# Fitting a minibinder to the loops of a NADAR domain

The surface covered by this binder belongs to a bacterial NADAR domain-containing protein. One side is a largely looped stretch rich in aromatic residues and flanked by glutamates. On the other, a loop runs into a helix, presenting leucine, threonine, proline and methionine.

Target sequence: MNNAKEEIKFYSELGYYGEFSNFANYPVRLNGQVWQTAEHYFQAQKFENKSYQDKIANALTPMKAAELGRSRKEKIKMNWDKKKDNVMYEVIKAKFMQHEELRSLLVGTNNAIIVEHTENDAYWGDGGNGKGKNKLGKILMKVREELK

Starting binder, a helical protein of 84 residues: MSPEERQIRALLIEIEALKAIEDGLSEEEKEEVDEYAERLAKGAVDLLMSLPPEERFRVIRRLRRNSPRLARAAARIARRRRRR

Computed backbone of the complex, before any changes:
Amino acid sequence: MNNAKEEIKFYSELGYYGEFSNFANYPVRLNGQVWQTAEHYFQAQKFENKSYQDKIANALTPMKAAELGRSRKEKIKMNWDKKKDNVMYEVIKAKFMQHEELRSLLVGTNNAIIVEHTENDAYWGDGGNGKGKNKLGKILMKVREELK
Amino acid sequence: MSPEERQIRALLIEIEALKAIEDGLSEEEKEEVDEYAERLAKGAVDLLMSLPPEERFRVIRRLRRNSPRLARAAARIARRRRRR
Repeated sequence: MNNAKEEIKFYSELGYYGEFSNFANYPVRLNGQVWQTAEHYFQAQKFENKSYQDKIANALTPMKAAELGRSRKEKIKMNWDKKKDNVMYEVIKAKFMQHEELRSLLVGTNNAIIVEHTENDAYWGDGGNGKGKNKLGKILMKVREELK
Repeated sequence: MSPEERQIRALLIEIEALKAIEDGLSEEEKEEVDEYAERLAKGAVDLLMSLPPEERFRVIRRLRRNSPRLARAAARIARRRRRR
């Protein structure tokens, strides 16, 4: 009688359901080019300077892309805080549409609650204590419904 | 295939891809690739060790049978960890 939903907690590309991480090695075609990972795309979109965006796009690893994305020296796009959710949604949808194995994996989670479980992020993830906004998990669940 | 085995295979494949391009890279680029490959390797070992022993042995056997290059890569990674 109790129909508690399954919960899938993922943290990084290194572990359980790591395919859901932006670091996972699944190239994404967006804006007329191929991005090595969702992380490369997301971090590049943050900045106004095209040359810096290209530097991020050319990083050999998503870890370097994320490092470059933490720059305090480069000018961030106006109203980035209001734009970032749509940018994340755009790249997540592209990623899961463009890789059939990922689409199947995501749809196959049915109605499970998807959580980015990390102490390091309370906006995109759950903050480790479950109190975070889990925006990435919510985007994944939204895309799951759109791809069914 | 379990979620853990699926991800172990993906990590090993990515490590092999990174190593395949390494000889053509500058020293700074090699350091970037080496650092990330090491994190991927640690992740693969951690996942493998998280499995019950019976499942772990089955995963190892499947790698040896079906993906000899990946099995050798995993063995190299395991040996490096022992020296630490």

The binder's first helix lies mainly along target Glu13 to Asn25, while its second covers target Leu60 to Lys64. All structures and binding effects here are a prediction model's presumably reasonable guesses, not measurements. Each variant makes a few swaps in the best binder so far, called the template.

## Variant 1

The swaps are Glu14Tyr, Glu32Trp, Tyr36Arg and Arg39Ile. In the binder, Glu14 touches target Asn25, Glu32 hydrogen-bonds to target Leu60 and Thr61, and Arg39 grazes target Leu14 and Met63. Binder Tyr36 hydrogen-bonds to target Glu13 and rests against Phe23, Thr61, Pro62 and Met63.

Predicted affinity is far lower, and the binder cannot be placed reliably. Losing the hydrogen bonds of positions 32 and 36 is a plausible cause, though no swap is isolated.

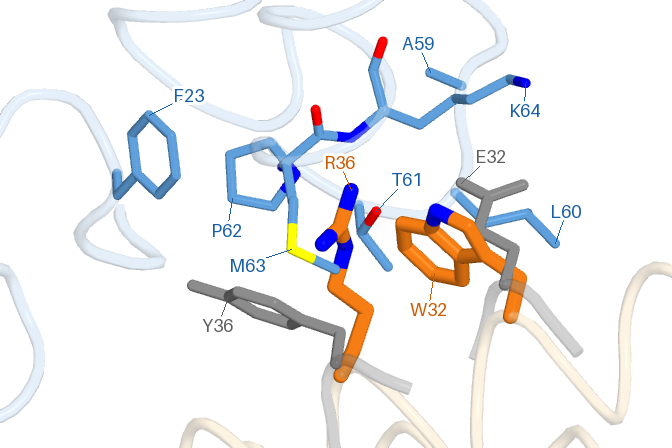
Tyr36Arg and Glu32Trp overlaid on the template's pose near target Phe23 and Leu60 to Lys64, with old side chains gray, new ones orange and target residues blue. Throughout, dashed lines are the polar contacts of just the one model drawn; the text counts only contacts that most of the models share.

## Variant 2

This variant combines Glu29Ser, Glu35Asp, Tyr36Val and Leu47Phe. Besides the tyrosine's broad footprint, these affect the contacts of binder Glu29, Glu35 and Leu47 with target Leu60, Met63 and Gly15, respectively.

Computed binding goes down sharply, with no dependable pose. Valine can reproduce neither tyrosine's reach nor its hydrogen bond, which may contribute.

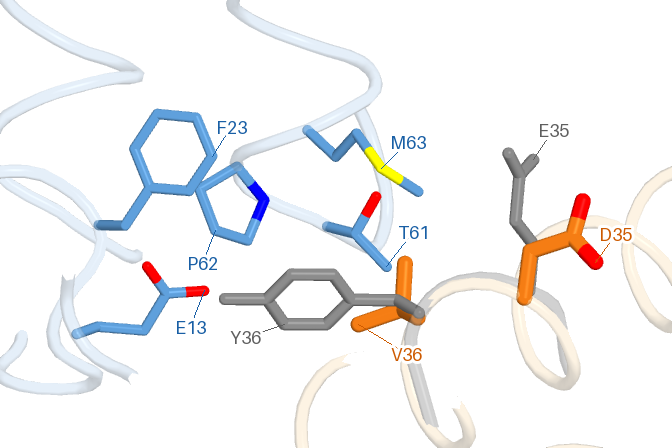
Tyr36Val and Glu35Asp overlaid on the template's pose near target Glu13, Phe23 and Met63.

## Variant 3

Next come Pro3Ser, Gln7Asp, Leu11Lys and Glu35Lys. Binder Pro3 touches target Tyr16 and Tyr17, and binder Gln7 hydrogen-bonds to the target's Glu13 backbone. Binder Leu11 and Glu35 meet target Leu14 and Met63.

The result is a much poorer predicted binder of uncertain placement. Target glutamates may repel the new aspartate, and lysine may substitute poorly in a contact between leucines.

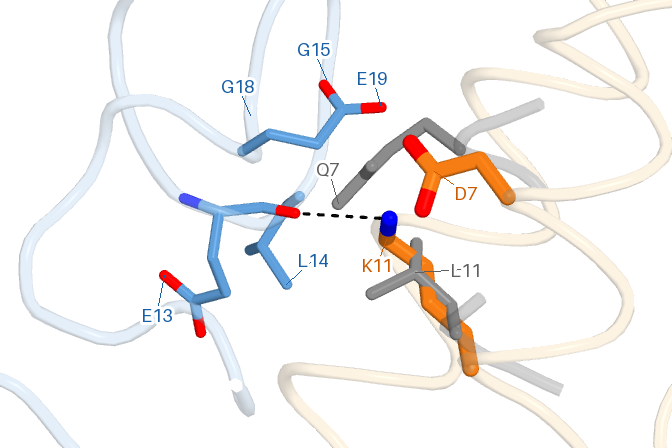
Gln7Asp and Leu11Lys beside target Glu13, Leu14 and Glu19.

## Variant 4

Gln7His is paired with Glu29Tyr. The glutamine meets target Gly18 as well as the Glu13 backbone, and the glutamate lies against target Leu60.

The predicted effect is strongly negative. Yet histidine keeps the hydrogen bond and also touches target Glu19, while tyrosine still meets Leu60. The contacts do not explain the loss.

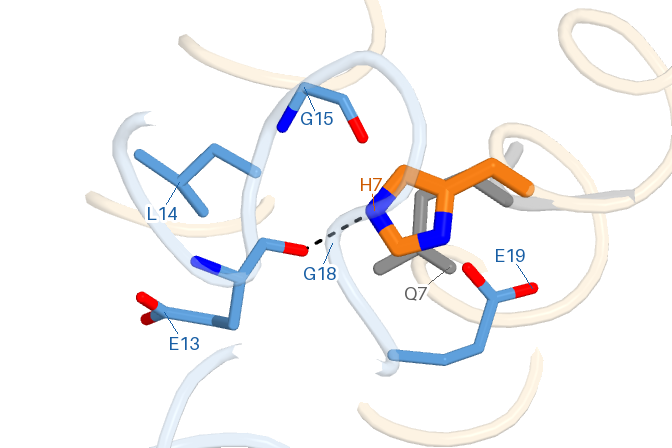
Gln7His near target Glu13, Gly18 and Glu19.

## Variant 5

Glu14Arg and Glu29Met replace the glutamates touching target Asn25 and Leu60.

This variant is predicted to bind far more weakly. Both new residues keep those partners, but binder Glu32 loses its hydrogen bond to the target's Thr61 backbone, and binder Tyr36 leaves target Phe23. The second helix may be seated less well.

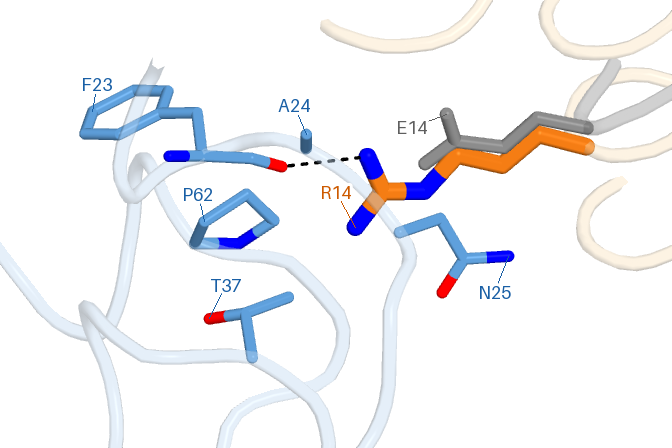
Glu14Arg near target Phe23, Asn25 and Pro62.

## Variant 6

Gln7Arg and Glu29Gln revisit the positions facing the target's Glu13 backbone and Leu60.

Predicted affinity is higher, and this becomes the template. Binder Arg7 keeps the backbone hydrogen bond and adds a salt bridge to target Glu19, while binder Gln29 stays against Leu60. A long, positive side chain plausibly suits this acidic stretch, although the two swaps arrive together.

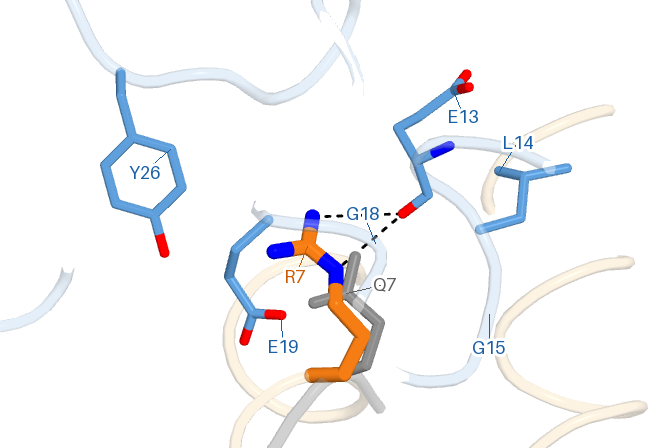
Gln7Arg near target Glu13, Gly18 and Glu19.

## Variant 7

The swaps here are Glu4Val and Gly43Tyr. Binder Glu4 rests against target Tyr16, and binder Gly43 just brushes target Leu14.

Computed binding goes down steeply. Valine retains the Tyr16 contact, but tyrosine only skims target Glu13 and Leu14. Binder Arg7 and Glu32 lose hydrogen bonds to the target backbone, and binder Leu11 parts from target Leu14. Added bulk at position 43 may displace the helices.

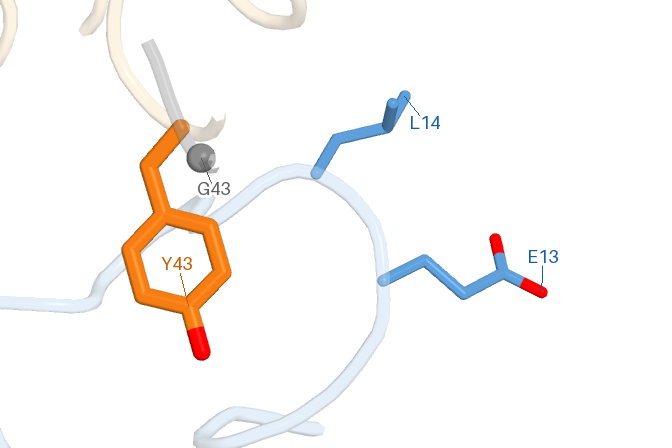
Gly43Tyr beside target Glu13 and Leu14.

## Variant 8

This set is Arg7Ile, Val33Ile, Arg39Gly and Leu40Ala. In the template, Arg7 and Arg39 form salt bridges with target Glu19 and Glu13. Binder Val33 touches target Leu60, and binder Leu40 grazes target Glu13 and Leu14.

Predicted affinity is much lower, and no trustworthy pose emerges. Removing both arginines probably leaves the target's acids without partners, and glycine may also loosen the helix.

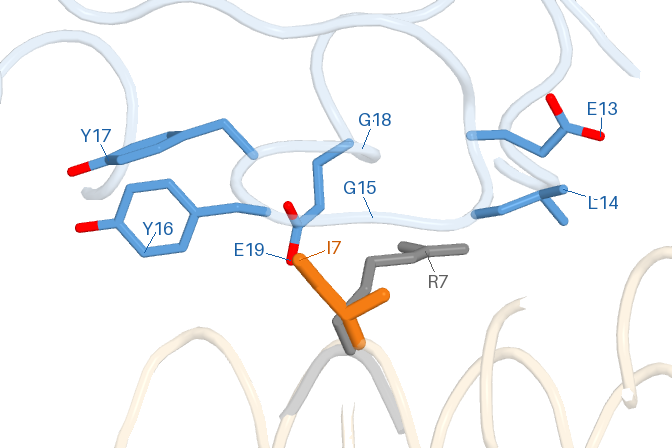
Arg7Ile overlaid on the template's pose along target Glu13 to Glu19.

## Variant 9

Arg6Asp, Leu25Asp, Glu32His and Leu40Val come together. Binder Arg6 and Leu40 make only glancing contacts in this template. Binder Leu25 touches target Leu60, and binder Glu32 hydrogen-bonds to target Leu60 and Thr61.

The predicted effect is large and negative, leaving the pose unresolved. Histidine may miss the hydrogen bonds, while the aspartates would face an acid, target Glu19, and the greasy Leu60.

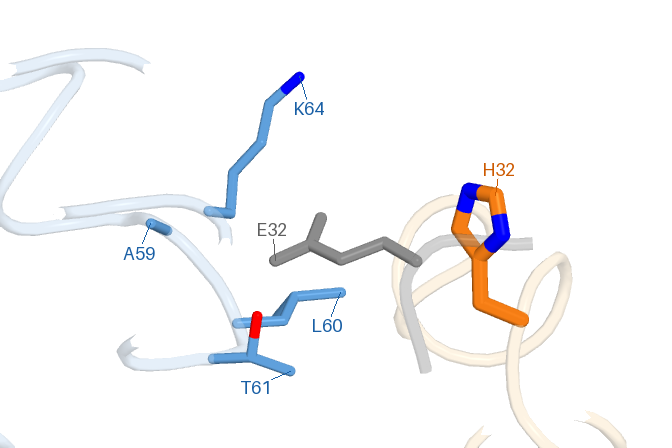
Glu32His overlaid on the template's pose near target Leu60, Thr61 and Lys64.

## Variant 10

Of Glu16Asp, Gln29Glu, Ile77Val and Arg82Ala, only the second alters a residue in steady contact with the target, at Leu60.

Computed binding is about the same, and the template stays. The restored glutamate still touches Leu60. Tolerance of this reversal suggests that binder Arg7 supplies the gain in variant 6.

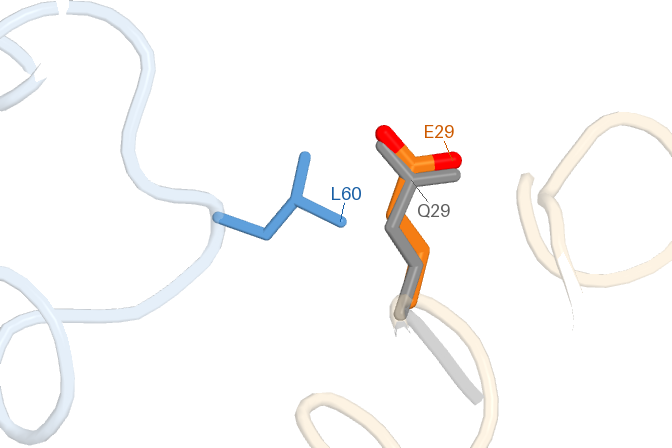
Gln29Glu beside target Leu60.

## Variant 11

Asp23Gly changes a loop residue with no lasting target contact, and Glu35Ala shortens a neighbor of target Met63.

Predicted affinity is essentially unchanged, so neither swap is kept. Alanine loses steady contact with Met63, suggesting that the glutamate contributes little.

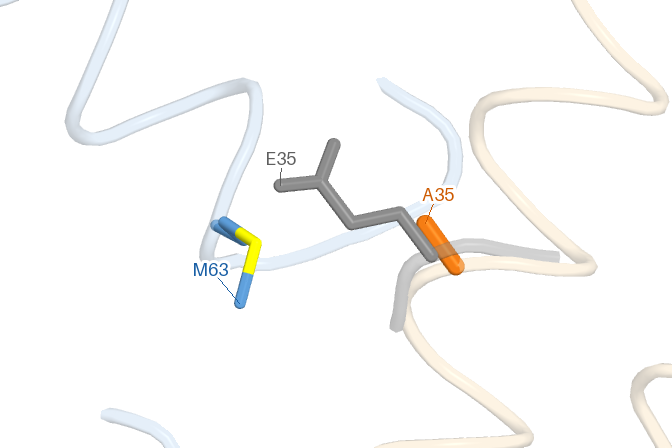
Glu35Ala beside target Met63.

## Variant 12

Glu16Gln, in the first helix, joins Asp23Gly. Neither original residue consistently touches the target.

The predicted effect is neutral, and the template remains. The replacements make no steady contacts either, which probably explains it.

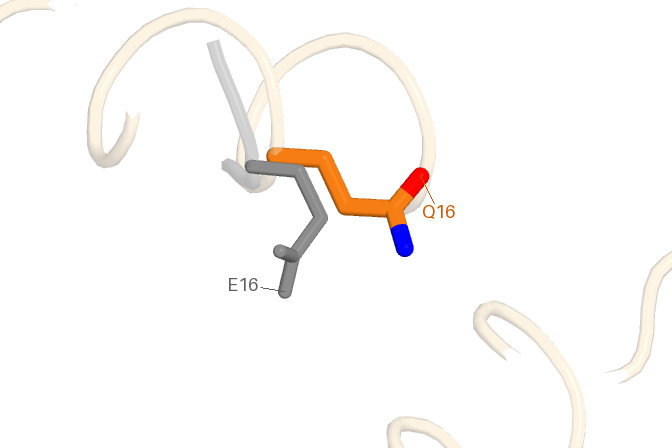
Glu16Gln, with no target residue close enough to draw.

## Variant 13

Glu35Ala returns alongside Ile8Lys, Val59Ile and Arg65Glu. Of the original residues, only binder Glu35 steadily touches the target, at Met63.

This is a better predicted binder and becomes the template. Here alanine does touch Met63. Binder Arg6 settles against target Glu19, while binder Arg7 moves its backbone hydrogen bond from target Glu13 to Leu14 and trades Gly18 for Gly15. Binder Glu14 leaves target Asn25. The first helix seems to adjust indirectly, but no single swap can take the credit.

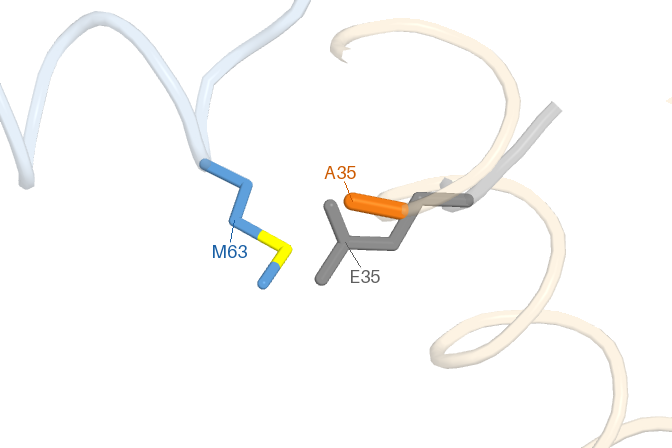
Glu35Ala next to target Met63.

## Variant 14

The swaps are Pro3Ala, Arg6Met, Ala17Tyr and Tyr36Arg. In the binder, Pro3 touches target Tyr16, Arg6 pairs with target Glu19, Ala17 grazes target Asn25, and Tyr36 spans target Glu13, Phe23 and Thr61 to Met63.

The variant is predicted to bind much more weakly, despite new polar contacts. Binder Tyr17 hydrogen-bonds to target Gln36 and the Leu60 backbone, and binder Arg36 and Glu28 form salt bridges with target Glu13 and Lys64. These apparently cannot offset losses that include the aromatic ring at position 36 and the salt bridge at position 6.

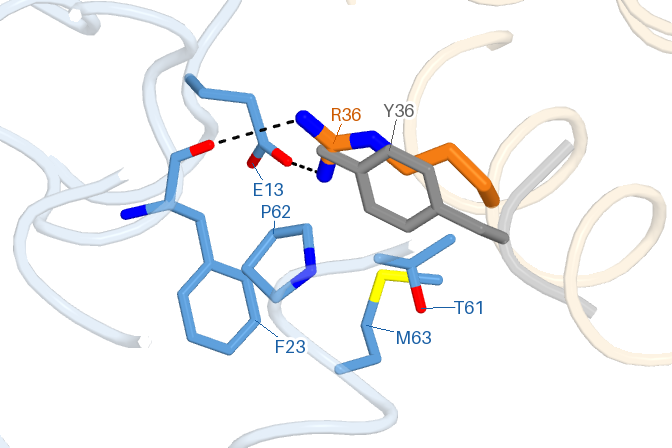
Tyr36Arg among target Glu13, Phe23 and Thr61 to Met63.

## Variant 15

Lys30Arg and Arg81Leu alter residues in the second and fourth helices that lack steady target contacts.

Computed binding holds roughly level, and the template is retained. Neither new residue engages the target. Binder Glu28 gains a salt bridge to target Lys64 and binder Val33 meets target Leu60, seemingly to little effect.

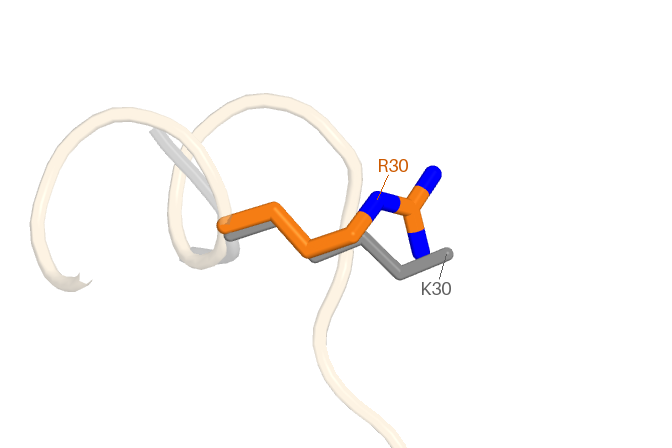
Lys30Arg, with no target residue near enough to show.

## Variant 16

Glu32Phe replaces the residue that hydrogen-bonds to the target's Leu60 and Thr61 backbone, and Ala35Val enlarges the one touching target Met63.

Predicted affinity is far lower, with no reliable placement. Phenylalanine's side chain cannot make those hydrogen bonds, and branched valine suits helices less than alanine, so either could be responsible.

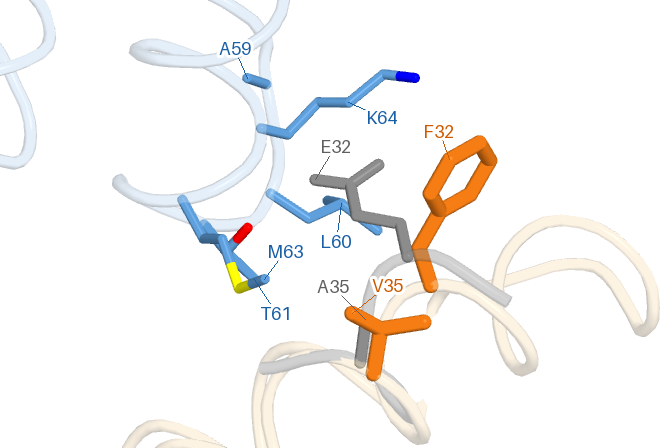
Glu32Phe and Ala35Val overlaid on the template's pose near target Leu60, Thr61 and Met63.

## What this target wants

The best design is variant 13, carrying Gln7Arg, Ile8Lys, Glu29Gln, Glu35Ala, Val59Ile and Arg65Glu. It has higher predicted affinity than the start and a confidently modelled interface.

Final sequence: MSPEERRKRALLIEIEALKAIEDGLSEEQKEEVDAYAERLAKGAVDLLMSLPPEERFRIIRRLRENSPRLARAAARIARRRRRR

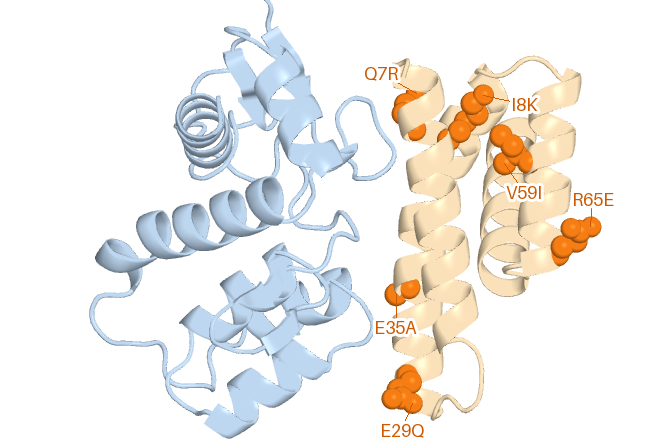
The final complex, with the target pale blue, the binder pale orange and side chains that differ from the start as orange spheres.

The predictions favor arginines facing the target's acidic stretch. In the final binder, Arg6 pairs with target Glu19, Arg39 pairs with target Glu13, and Arg7 hydrogen-bonds to the loop backbone. Nonpolar residues complete this side, with binder Pro3 against target Tyr16, and binder Leu11 and Leu40 against target Leu14.

On the second helix, they favor glutamate at position 32, bonded to the target's Leu60 and Thr61 backbone, and tyrosine at 36, which combines a hydrogen bond to target Glu13 with packing against Phe23, Pro62 and Met63. Every variant replacing either is a much poorer predicted binder, though other swaps always accompany them. Position 35 accepts alanine, position 29 accepts glutamate or glutamine, and several positions outside the interface tolerate change.

The predictions argue against designs that remove the interface arginines, place acids opposite target Glu13 and Glu19, or add bulk at binder position 43. They favor preserving the central polar contacts and aromatic packing over trading them for new contacts elsewhere.